Antibody recognition of ribosomal protein eL30

The target was the large ribosomal subunit protein eL30 of Tetrahymena thermophila: MVKKVTQDNIQSKLALVMRSGKATLGYKSTIKAIRNGTAKLVFISNNCPTVRKSEIEYYASLAQISIHHFVGSNVELGTACGKYHRCSTMAILDAGDSDILKTE

The starting binder was an antibody Fv, with heavy (VH) and light (VL) variable domains: VH: QVQLVQSGAEVKKPGASVKVSCKASGYTFTNSVIHWVRQAPGQGLEWMGYIIPSSGSTKYHQNFKDRVTMTRDTSISTAYMELSRLRSDDTAVYYCARIFITKKLTLGFAYWGQGTTVTVSS VL: DIVMSQSPSSLSASVGDRVTITCKSSQSLYSSLLEGQILAWYQQKPGKSPKLLIYWASTRASGVPDRFSGSGSGTDFTLTISSLQPEDFATYYCQQHNDVITFGQGTKLEIK

Predicted structure:
Amino acid sequence: MVKKVTQDNIQSKLALVMRSGKATLGYKSTIKAIRNGTAKLVFISNNCPTVRKSEIEYYASLAQISIHHFVGSNVELGTACGKYHRCSTMAILDAGDSDILKTE
Amino acid sequence: QVQLVQSGAEVKKPGASVKVSCKASGYTFTNSVIHWVRQAPGQGLEWMGYIIPSSGSTKYHQNFKDRVTMTRDTSISTAYMELSRLRSDDTAVYYCARIFITKKLTLGFAYWGQGTTVTVSS
Amino acid sequence: DIVMSQSPSSLSASVGDRVTITCKSSQSLYSSLLEGQILAWYQQKPGKSPKLLIYWASTRASGVPDRFSGSGSGTDFTLTISSLQPEDFATYYCQQHNDVITFGQGTKLEIK
């Protein structure tokens, strides 16, 4: 029996970051957080444009920042962050009470 | 402490292939990018490409894209560069490298392997 | 590819001299996305791997002596060694890191 849990758990963990921690949303602000060393974890929506996705992946990897490839679209990622707008990329700066930064 | 340790020197004939290894230690291998740079005798540095170990994604310089393959084995924290259809002008020292990590993104290669000498001769 | 041209190709100097090496790029190295000049300098001694000296055009890497400084913007960059020491005789390379990485051809600094 195969059990799939990750998407629902991630949305709950993101919501908790937005309530108790800090995040920055948007392509340029995500790159700034990577450059400045404040990003702890990066999310990319499944419909992020390919060039933009490749740039985020490259810079995050250079900075040893893990990337979560969000299963949903930029609409769904925006909603998971509690916003009424699309979000193709975002960075966690402070997890707050969320365990989203824990490795498995 | 970060270390990149490469495989030993190789002597090859034209038309053959060579596969150079780069074993990483002292950091989380999958949270990085490994670059490959070569240097022909008496010449400057030539960037060949990179691999992102977490995804296996690669980017190659156009001069090598038809002949180079970069791979990795995350279970042993090792990156590989294979160059095929070797020519005499592929004689060089081949380096793996990664950037120096501080609070901020540096974009400077502070960690280099010791180099692997590949000699291509008839 | 962005072409990196170093000047001079070689020079001879004495311990204590002030040395200036220039690097010119065929395109601006300023990245609006990263808000900086993506230019690095390396030192390499025979038989050794390159050693990072400067990144972001002017920031010294950890452990690099104060006598090394980098400056410049856009297409024109300079590495300065304010007072040469015996261990500074080496080949120096500039490097850009926009889309495709390229290096200058090198500047060989020899003892006079």
């Amino acid at each position: 029996m195969v059990k799939k849990v990750t998407q629902d758990n991630i949305q709950s963990k993101l919501a908790l970051v937005m309530r108790s921690g800090k995040a920055t949303l948007g392509y340029k602000s995500t790159i700034k957080a990577i450059r400045n060393g404040t990003a702890k974890l990066v999310f990319i929506s499944n419909n992020c444009p390919t060039v933009r996705k490749s740039e985020i992946e490259y810079y995050a990897s250079l900075a040893q920042i893990s990337i979560h490839h969000f299963v949903g679209s930029n609409v769904e990622l925006g909603t998971a962050c509690g916003k009424y707008h699309r979000c193709s990329t975002m960075a966690i700066l402070d997890a707050g009470d969320s365990d989203i930064l824990k490795t498995e | 402490q970060v270390q990149l340790v490469q495989s030993g020197a190789e002597v090859k004939k034209p038309g053959a292939s060579v596969k150079v290894s780069c074993k990483a230690s002292g950091y989380t291998f999958t949270n990085s990018v490994i670059h490959w740079v070569r240097q022909a005798p008496g010449q400057g540095l030539e960037w060949m490409g990179y691999i992102i170990p977490s995804s296996g994604s690669t980017k190659y310089h156009q001069n090598f894209k038809d002949r180079v393959t970069m791979t990795r084995d995350t279970s042993i924290s090792t990156a590989y560069m294979e160059l095929s259809r070797l020519r005499s002008d592929d004689t060089a020292v081949y380096y793996c490298a990664r950037i120096f990590i501080t609070k901020k993104l540096t974009l400077g290669f502070a960690y280099w392997g010791q180099g692997t000498t590949v000699t291509v001769s008839s | 590819d962005i072409v990196m041209s170093q000047s001079p190709s070689s020079l001879s100097a004495s311990v204590g001299d002030r040395v200036t090496i220039t690097c010119k790029s065929s395109q601006s190295l300023y990245s609006s996305l990263l808000e900086g000049q993506i230019l690095a300098w390396y030192q390499q001694k025979p038989g050794k791997s390159p050693k990072l000296l400067i990144y972001w055009a002017s920031t010294r890497a950890s452990g690099v002596p104060d006598r090394f400084s980098g400056s410049g913007s856009g297409t024109d960059f300079t590495l300065t060694i304010s007072s040469l020491q015996p261990e500074d005789f080496a080949t120096y390379y500039c490097q850009q890191h926009n889309d495709v990485i390229t290096f200058g051809q090198g500047t060989k600094l020899e003892i006079k």

Residues are numbered sequentially along each chain, not by an antibody convention, and binder residues are labelled heavy or light. All structures and outcomes described here were predicted by computation, and none was tested by experiment.

The site comprised two helical stretches of the target, Y27 to N36 and E55 to A63, with the adjoining loop residues G37, Q64 and S66. In the starting complex, target Y58 lay against heavy V33, H35 and Y50 and light H97, and was hydrogen bonded to the histidines. Heavy V33, I99 and L105 covered target L62. Target R35 met light L34, E35 and W56, and its backbone was hydrogen bonded to that of heavy L105.

1. Predicted binding after light L33→I remained comparable to that of the starting design. The leucine, in CDR-L1, rested against target Y27 and I31, and isoleucine kept these partners while also reaching target K28. The patch appeared to accept either shape of aliphatic side chain. The mutation was not kept.

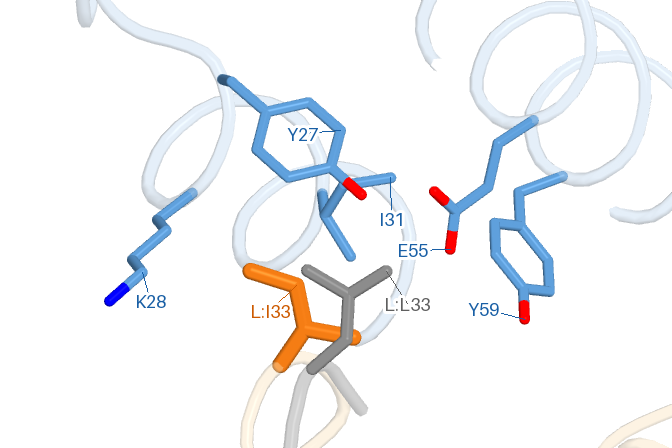
Light L33→I, with the old side chain in gray, the new one in orange, and target residues including Y27, K28 and I31 in blue. Throughout, dashed lines are the polar contacts of just the one model drawn; the discussion ignores those that don't recur across predictions.

2. With heavy I52→H, computed binding came out far weaker than for the starting design. In CDR-H2, isoleucine had lain against target E57, whereas histidine met target S61 instead. Heavy V33 lost target S61 and L62, and heavy F100 came against target L62, A63 and Q64. A polar ring probably fitted this space poorly and disturbed the neighbouring packing. Isoleucine stayed.

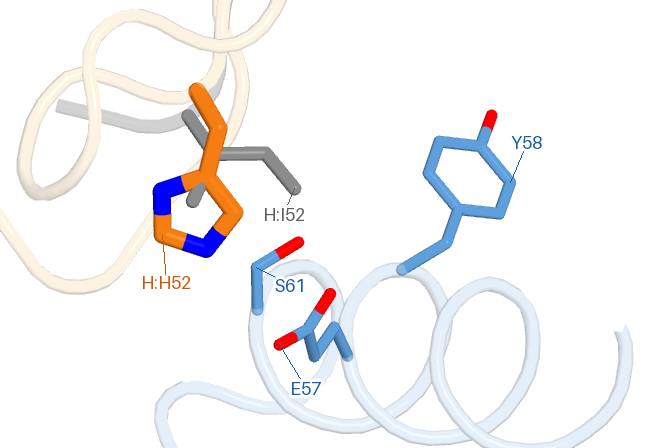
Heavy I52→H with target E57, Y58 and S61.

3. When heavy I99→V/I101→F was modelled, the complex was stabilized relative to the start. Both positions lay in CDR-H3. Valine preserved the contact with target L62, while phenylalanine touched target Q64, where isoleucine had touched both A63 and Q64. A flat ring may have suited the glutamine's surface, but the contacts did not explain the gain, and this mutant alone could not apportion it. It became the best design so far.

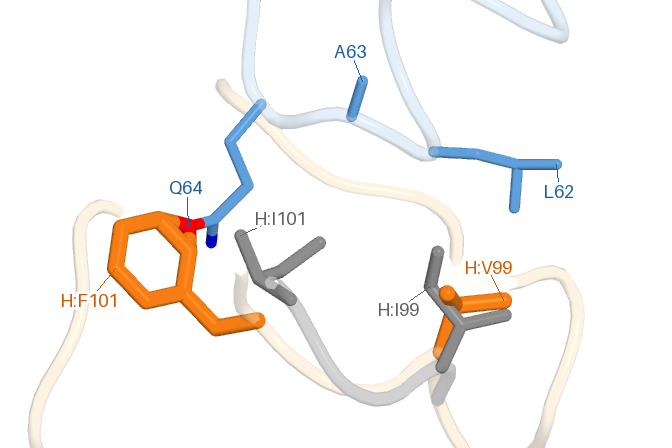
Heavy I99→V/I101→F with target L62, A63 and Q64.

4. By the model's reckoning, the heavy K103→Q mutant bound as well as the best design so far. This CDR-H3 lysine only grazed target G37, and glutamine was similarly marginal beside target N36 and G37. The positive charge seemed to contribute little at the rim of the site. The mutation was set aside.

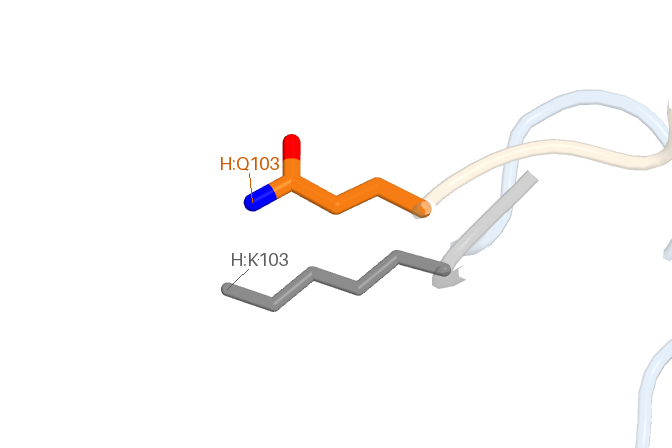
Heavy K103→Q, with no target residue near enough to be drawn.

5. After heavy V33→I/F101→R, predicted binding deteriorated. In CDR-H1, isoleucine retained valine's contacts with target Y58, S61 and L62, and in CDR-H3 arginine added a hydrogen bond to target Q64. Light E35 gained a salt bridge to target R35, but heavy H35 lost its hydrogen bond to target Y58. The larger isoleucine may have nudged that tyrosine, although the two mutations were not separated. Neither was kept.

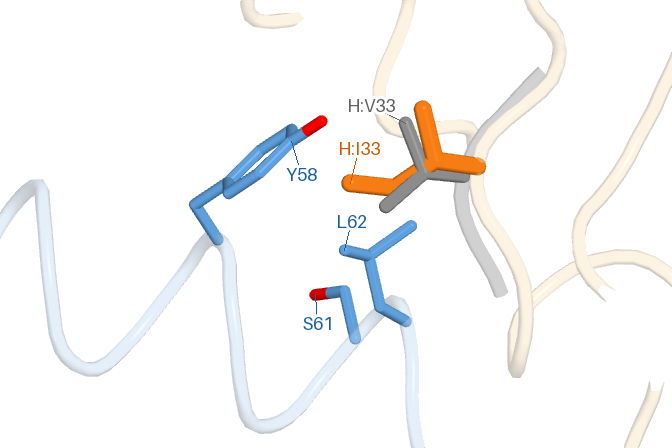
Heavy V33→I with target Y58, S61 and L62.

6. With light E35→W/W56→D, modelled binding was about equal to that of the best design so far. In that design the CDR-L1 glutamate only brushed target K32 and R35, and the incoming tryptophan settled against K32. In CDR-L2, aspartate replaced tryptophan's packing against target R35 with a salt bridge. Arginine can pair with either an aromatic face or a carboxylate, so the exchange may have been an even one. The pair was not adopted.

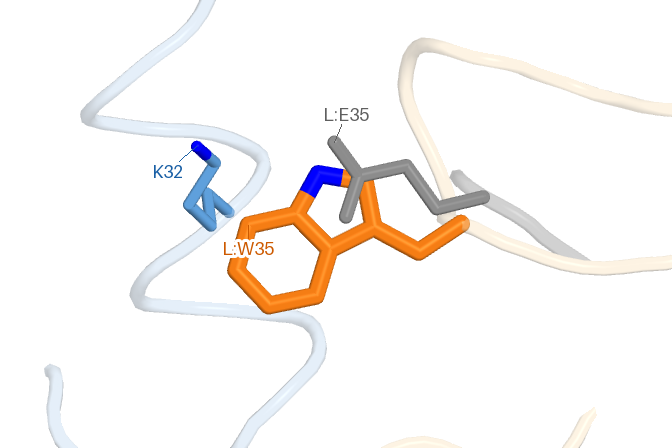
Light E35→W with target K32.

7. When heavy K104→D was modelled, the stability of the complex was essentially unaffected. The CDR-H3 lysine had leaned on target N36, whereas the shorter aspartate merely skirted target R35, N36 and G37. Tolerance of a charge reversal suggested that this position supplied little electrostatic attraction. Lysine was retained.

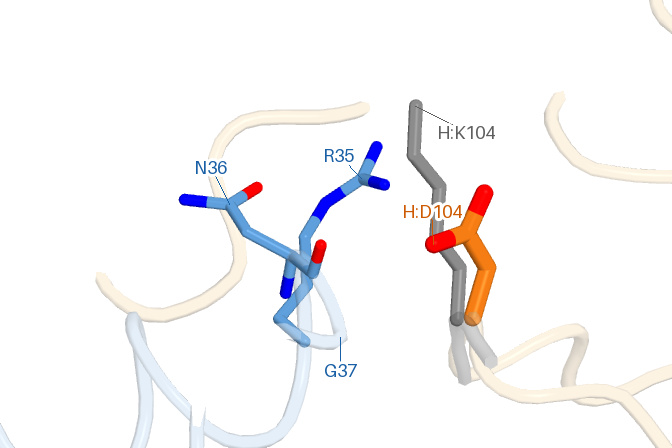
Heavy K104→D with target R35, N36 and G37.

8. The heavy S57→P mutant was predicted to be as good a binder as the best design so far. Serine and proline alike made only glancing contact with target E57 from CDR-H2. Elsewhere, light E35 replaced light W56 against target R35, and heavy N31 gained a backbone hydrogen bond to target Q64. This edge of the loop apparently tolerated a rigid residue, but proline was not carried forward.

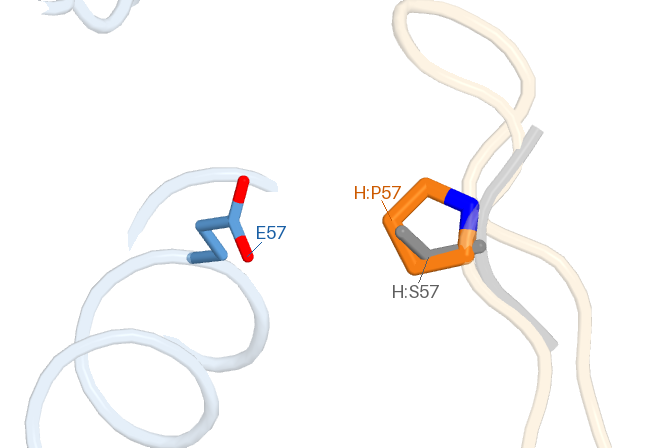
Heavy S57→P with target E57.

9. Computed binding after heavy N31→S remained comparable. Both residues lay against target Q64 from CDR-H1, so a smaller polar side chain seemed sufficient there. A backbone hydrogen bond appeared between light E35 and target R35 without evident benefit. Asparagine stayed.

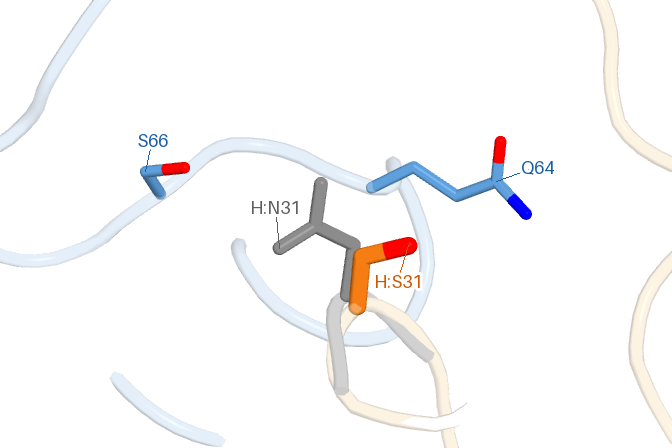
Heavy N31→S with target Q64 and S66.

10. With heavy V33→I/L105→E, predicted binding came out far weaker than for the best design so far. The CDR-H3 leucine had nestled among target R35, Y59, L62 and A63, with a main-chain hydrogen bond to R35. Glutamate made no lasting contact, isoleucine lacked valine's contact with target S61, and the antibody shifted on the target, parting heavy V99 from target L62. The cost of burying a carboxylate in a largely nonpolar recess was a likely cause, though heavy V33→I may have contributed. Both were discarded.

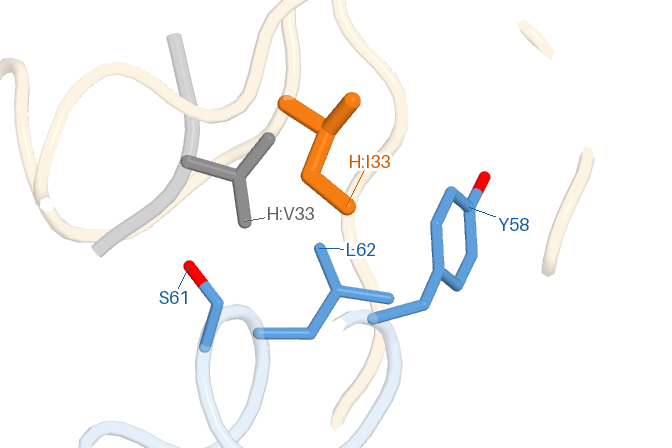
Heavy V33→I with target Y58, S61 and L62.

11. Modelling light E35→G left the complex about as stable as before. Glutamate had been at the fringe of target K32 and R35, and glycine formed a backbone hydrogen bond to R35, while neighbouring light L34 reached target I31. The acidic side chain thus seemed dispensable despite the basic residues nearby. The mutation was not kept.

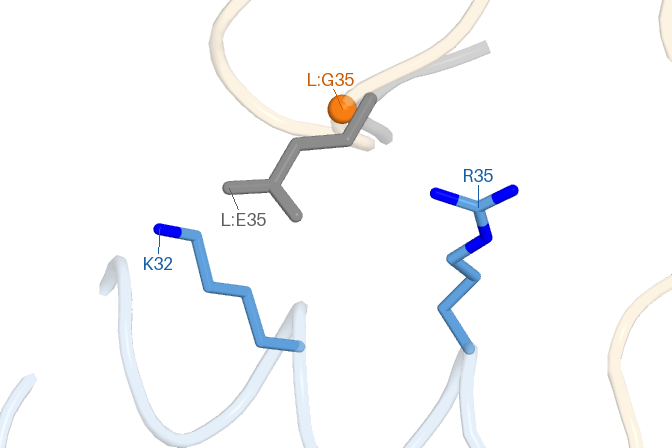
Light E35→G with target K32 and R35.

12. By the model's reckoning, the heavy K103→T mutant matched the best design so far. Threonine skimmed target I34 and G37, much as lysine had skimmed G37. Small gains elsewhere, including heavy I52 against target S61, brought no clear advantage. As with glutamine, the side chain seemed too peripheral to matter, and lysine remained.

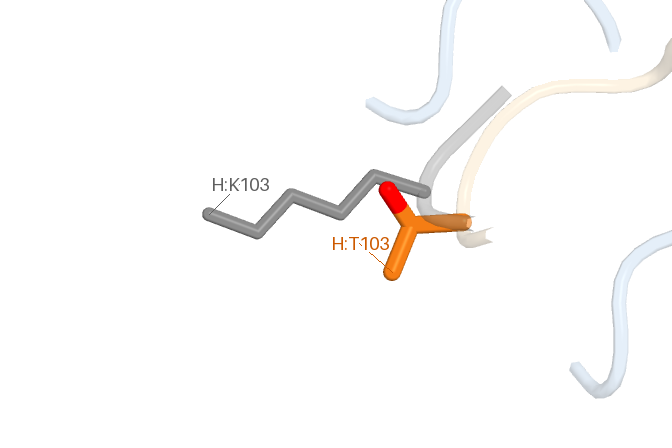
Heavy K103→T, with no target residue close enough to show.

13. Predicted binding after heavy Y50→I/T102→V deteriorated. In CDR-H2, isoleucine still touched target Y58, as tyrosine had, but heavy H35 no longer packed against that ring. Heavy position 102 made no steady contact as either residue, although adjacent F101 moved from target Q64 to G37 and A63. Loss of an aromatic wall around target Y58 was a plausible cause, but an effect on CDR-H3 could not be excluded. The pair was dropped.

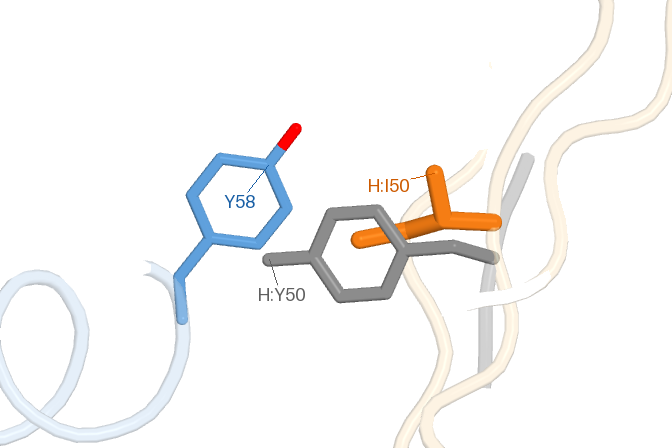
Heavy Y50→I with target Y58.

14. With heavy F101→Y, computed binding came out about equal to that of the best design so far. Tyrosine kept phenylalanine's contact with target Q64 and added A63, while heavy N31 gained hydrogen bonds to target Q64 and S66. The position appeared to accept either ring, with no net reward for the hydroxyl. Phenylalanine was retained.

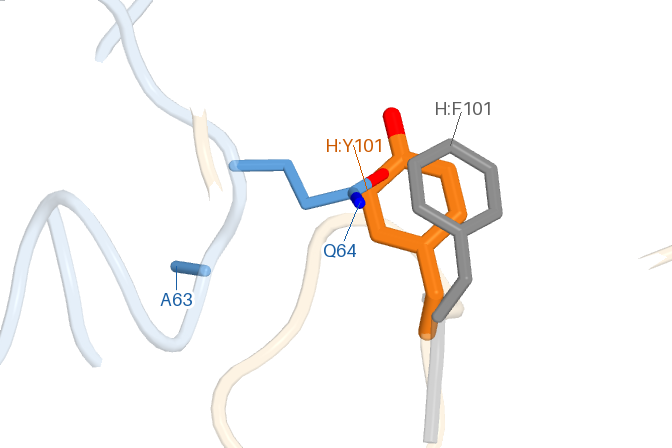
Heavy F101→Y with target A63 and Q64.

15. When the reversion heavy V99→I was modelled, the stability of the complex was little changed. Either aliphatic residue covered target L62, although heavy F101 slid from target Q64 to A63. Because this mutant differed from the start only by heavy I101→F, it pointed to phenylalanine as the main source of the gain in mutant 3. Valine stayed in place.

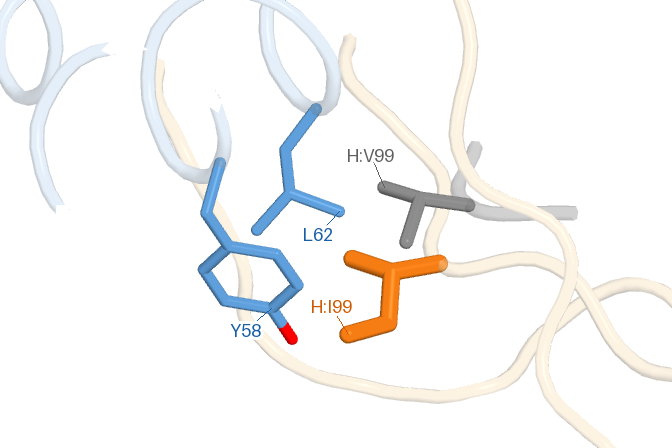
Heavy V99→I with target Y58 and L62.

16. The heavy P53→I mutant was predicted to be a stronger binder than the best design so far. Neither residue at this CDR-H2 position made steady contact with the target. However, adjacent heavy I52 now reached target Y58, heavy T28 gained a backbone hydrogen bond to target Q64, and heavy N31 bonded to target S66, while heavy F101 left Q64. Replacing the constrained proline may have let CDR-H2 and nearby CDR-H1 settle more closely. The mutation was carried forward.

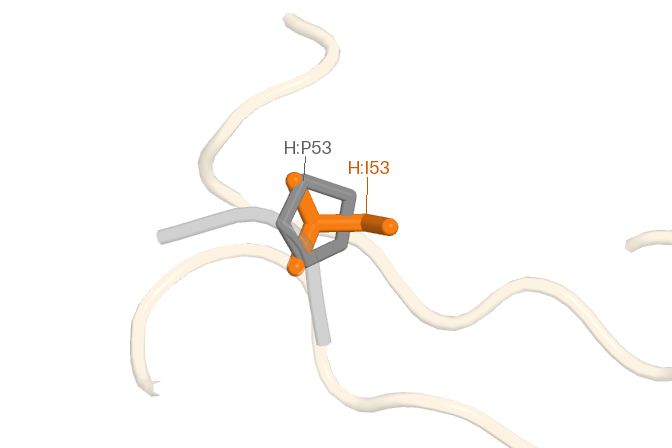
Heavy P53→I, with no target residue near enough to be drawn.

17. After heavy T102→G, predicted binding improved slightly. Neither threonine nor glycine engaged the target steadily, and the contacts offered no explanation. Glycine permits backbone angles that a β-branched residue disfavours, so it may have eased the CDR-H3 loop. This mutant became the best design so far.

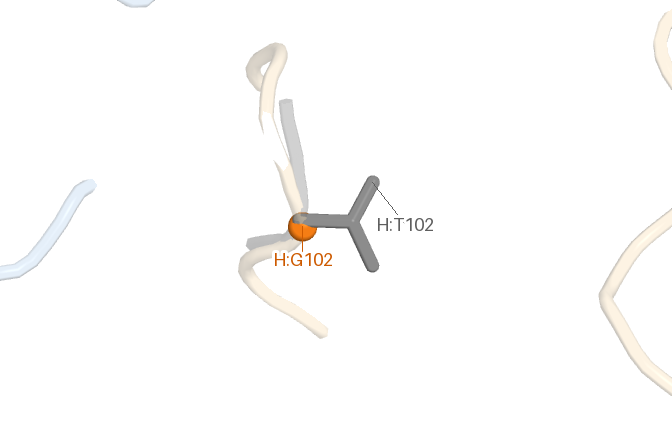
Heavy T102→G, with no target residue close enough to show.

18. With heavy T28→H, modelled binding was about equal to that of the best design so far. Both residues made a backbone hydrogen bond from CDR-H1 to target Q64, which probably explained the indifference to the side chain. Heavy L105 gained contact with target Y59, and heavy F101 lost target A63. Threonine was kept.

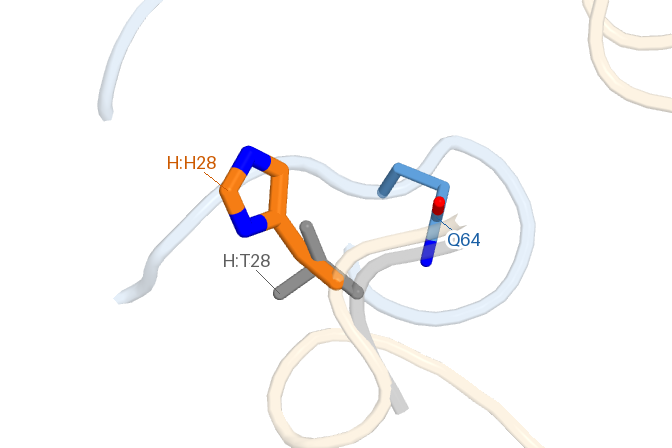
Heavy T28→H with target Q64.

19. When heavy I52→W was modelled, the complex was greatly destabilized. Tryptophan touched target E57 and Y58 just as isoleucine had, but Y58 lost its packing with heavy V33 and H35 and its hydrogen bond to the latter. New CDR-H1 contacts with target Q64 and I65 did not compensate. Like histidine before it, the ring seemed to disrupt the fit of its neighbours against the helix. The mutation was rejected.

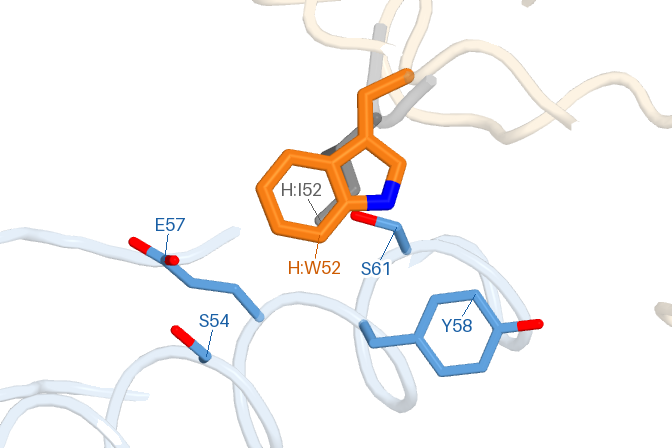
Heavy I52→W with target S54, E57, Y58 and S61.

The best design overall was mutant 17, which carried heavy P53→I/I99→V/I101→F/T102→G and an unchanged light chain. It was predicted to bind far better than the start, and its interface was modelled with confidence.

Its sequence was: VH: QVQLVQSGAEVKKPGASVKVSCKASGYTFTNSVIHWVRQAPGQGLEWMGYIIISSGSTKYHQNFKDRVTMTRDTSISTAYMELSRLRSDDTAVYYCARVFFGKKLTLGFAYWGQGTTVTVSS VL: DIVMSQSPSSLSASVGDRVTITCKSSQSLYSSLLEGQILAWYQQKPGKSPKLLIYWASTRASGVPDRFSGSGSGTDFTLTISSLQPEDFATYYCQQHNDVITFGQGTKLEIK

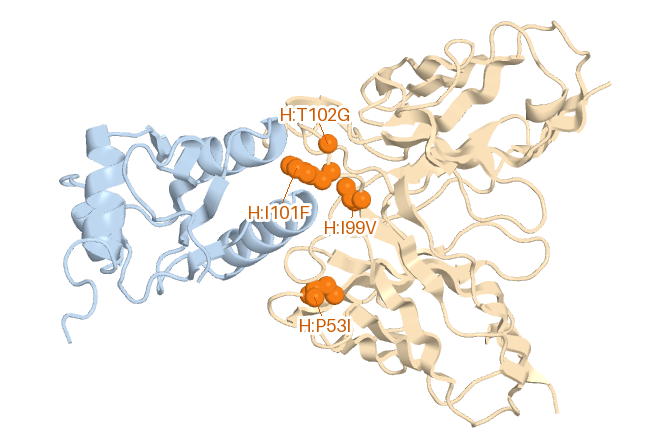
The whole final complex, with the target in pale blue, the binder in pale orange, and the side chains that differ from the start as orange spheres.

The predictions favoured a binder that enclosed target Y58 closely, with hydrogen-bonding histidines at heavy 35 and light 97, an aromatic ring at heavy 50, and compact aliphatic residues at heavy 33 and 52. Around target L62 they favoured nonpolar cover, from valine or isoleucine at heavy 99 and from heavy L105, which spanned both helices. Target R35 was held by backbone hydrogen bonds from heavy L105 and light L34, with light W56 alongside, and an aliphatic residue at light 33 covered target Y27 and I31.

Near target A63, Q64 and S66, the preferred arrangement was phenylalanine or tyrosine at heavy 101, with hydrogen bonds from heavy T28, N31 and R98. Isoleucine at heavy 53 and, slightly, glycine at heavy 102 helped without steady contact, presumably through loop shape. The rim positions heavy 57, 103 and 104 and light 35 tolerated the substitutions tried but gained nothing from them.

The predictions argued most clearly against rings at heavy 52. On the less certain evidence of paired mutations, they also disfavoured an acid at heavy 105, a larger residue at heavy 33 and loss of the ring at heavy 50. New contacts at the periphery did not make up for loosened packing around target Y58 and L62.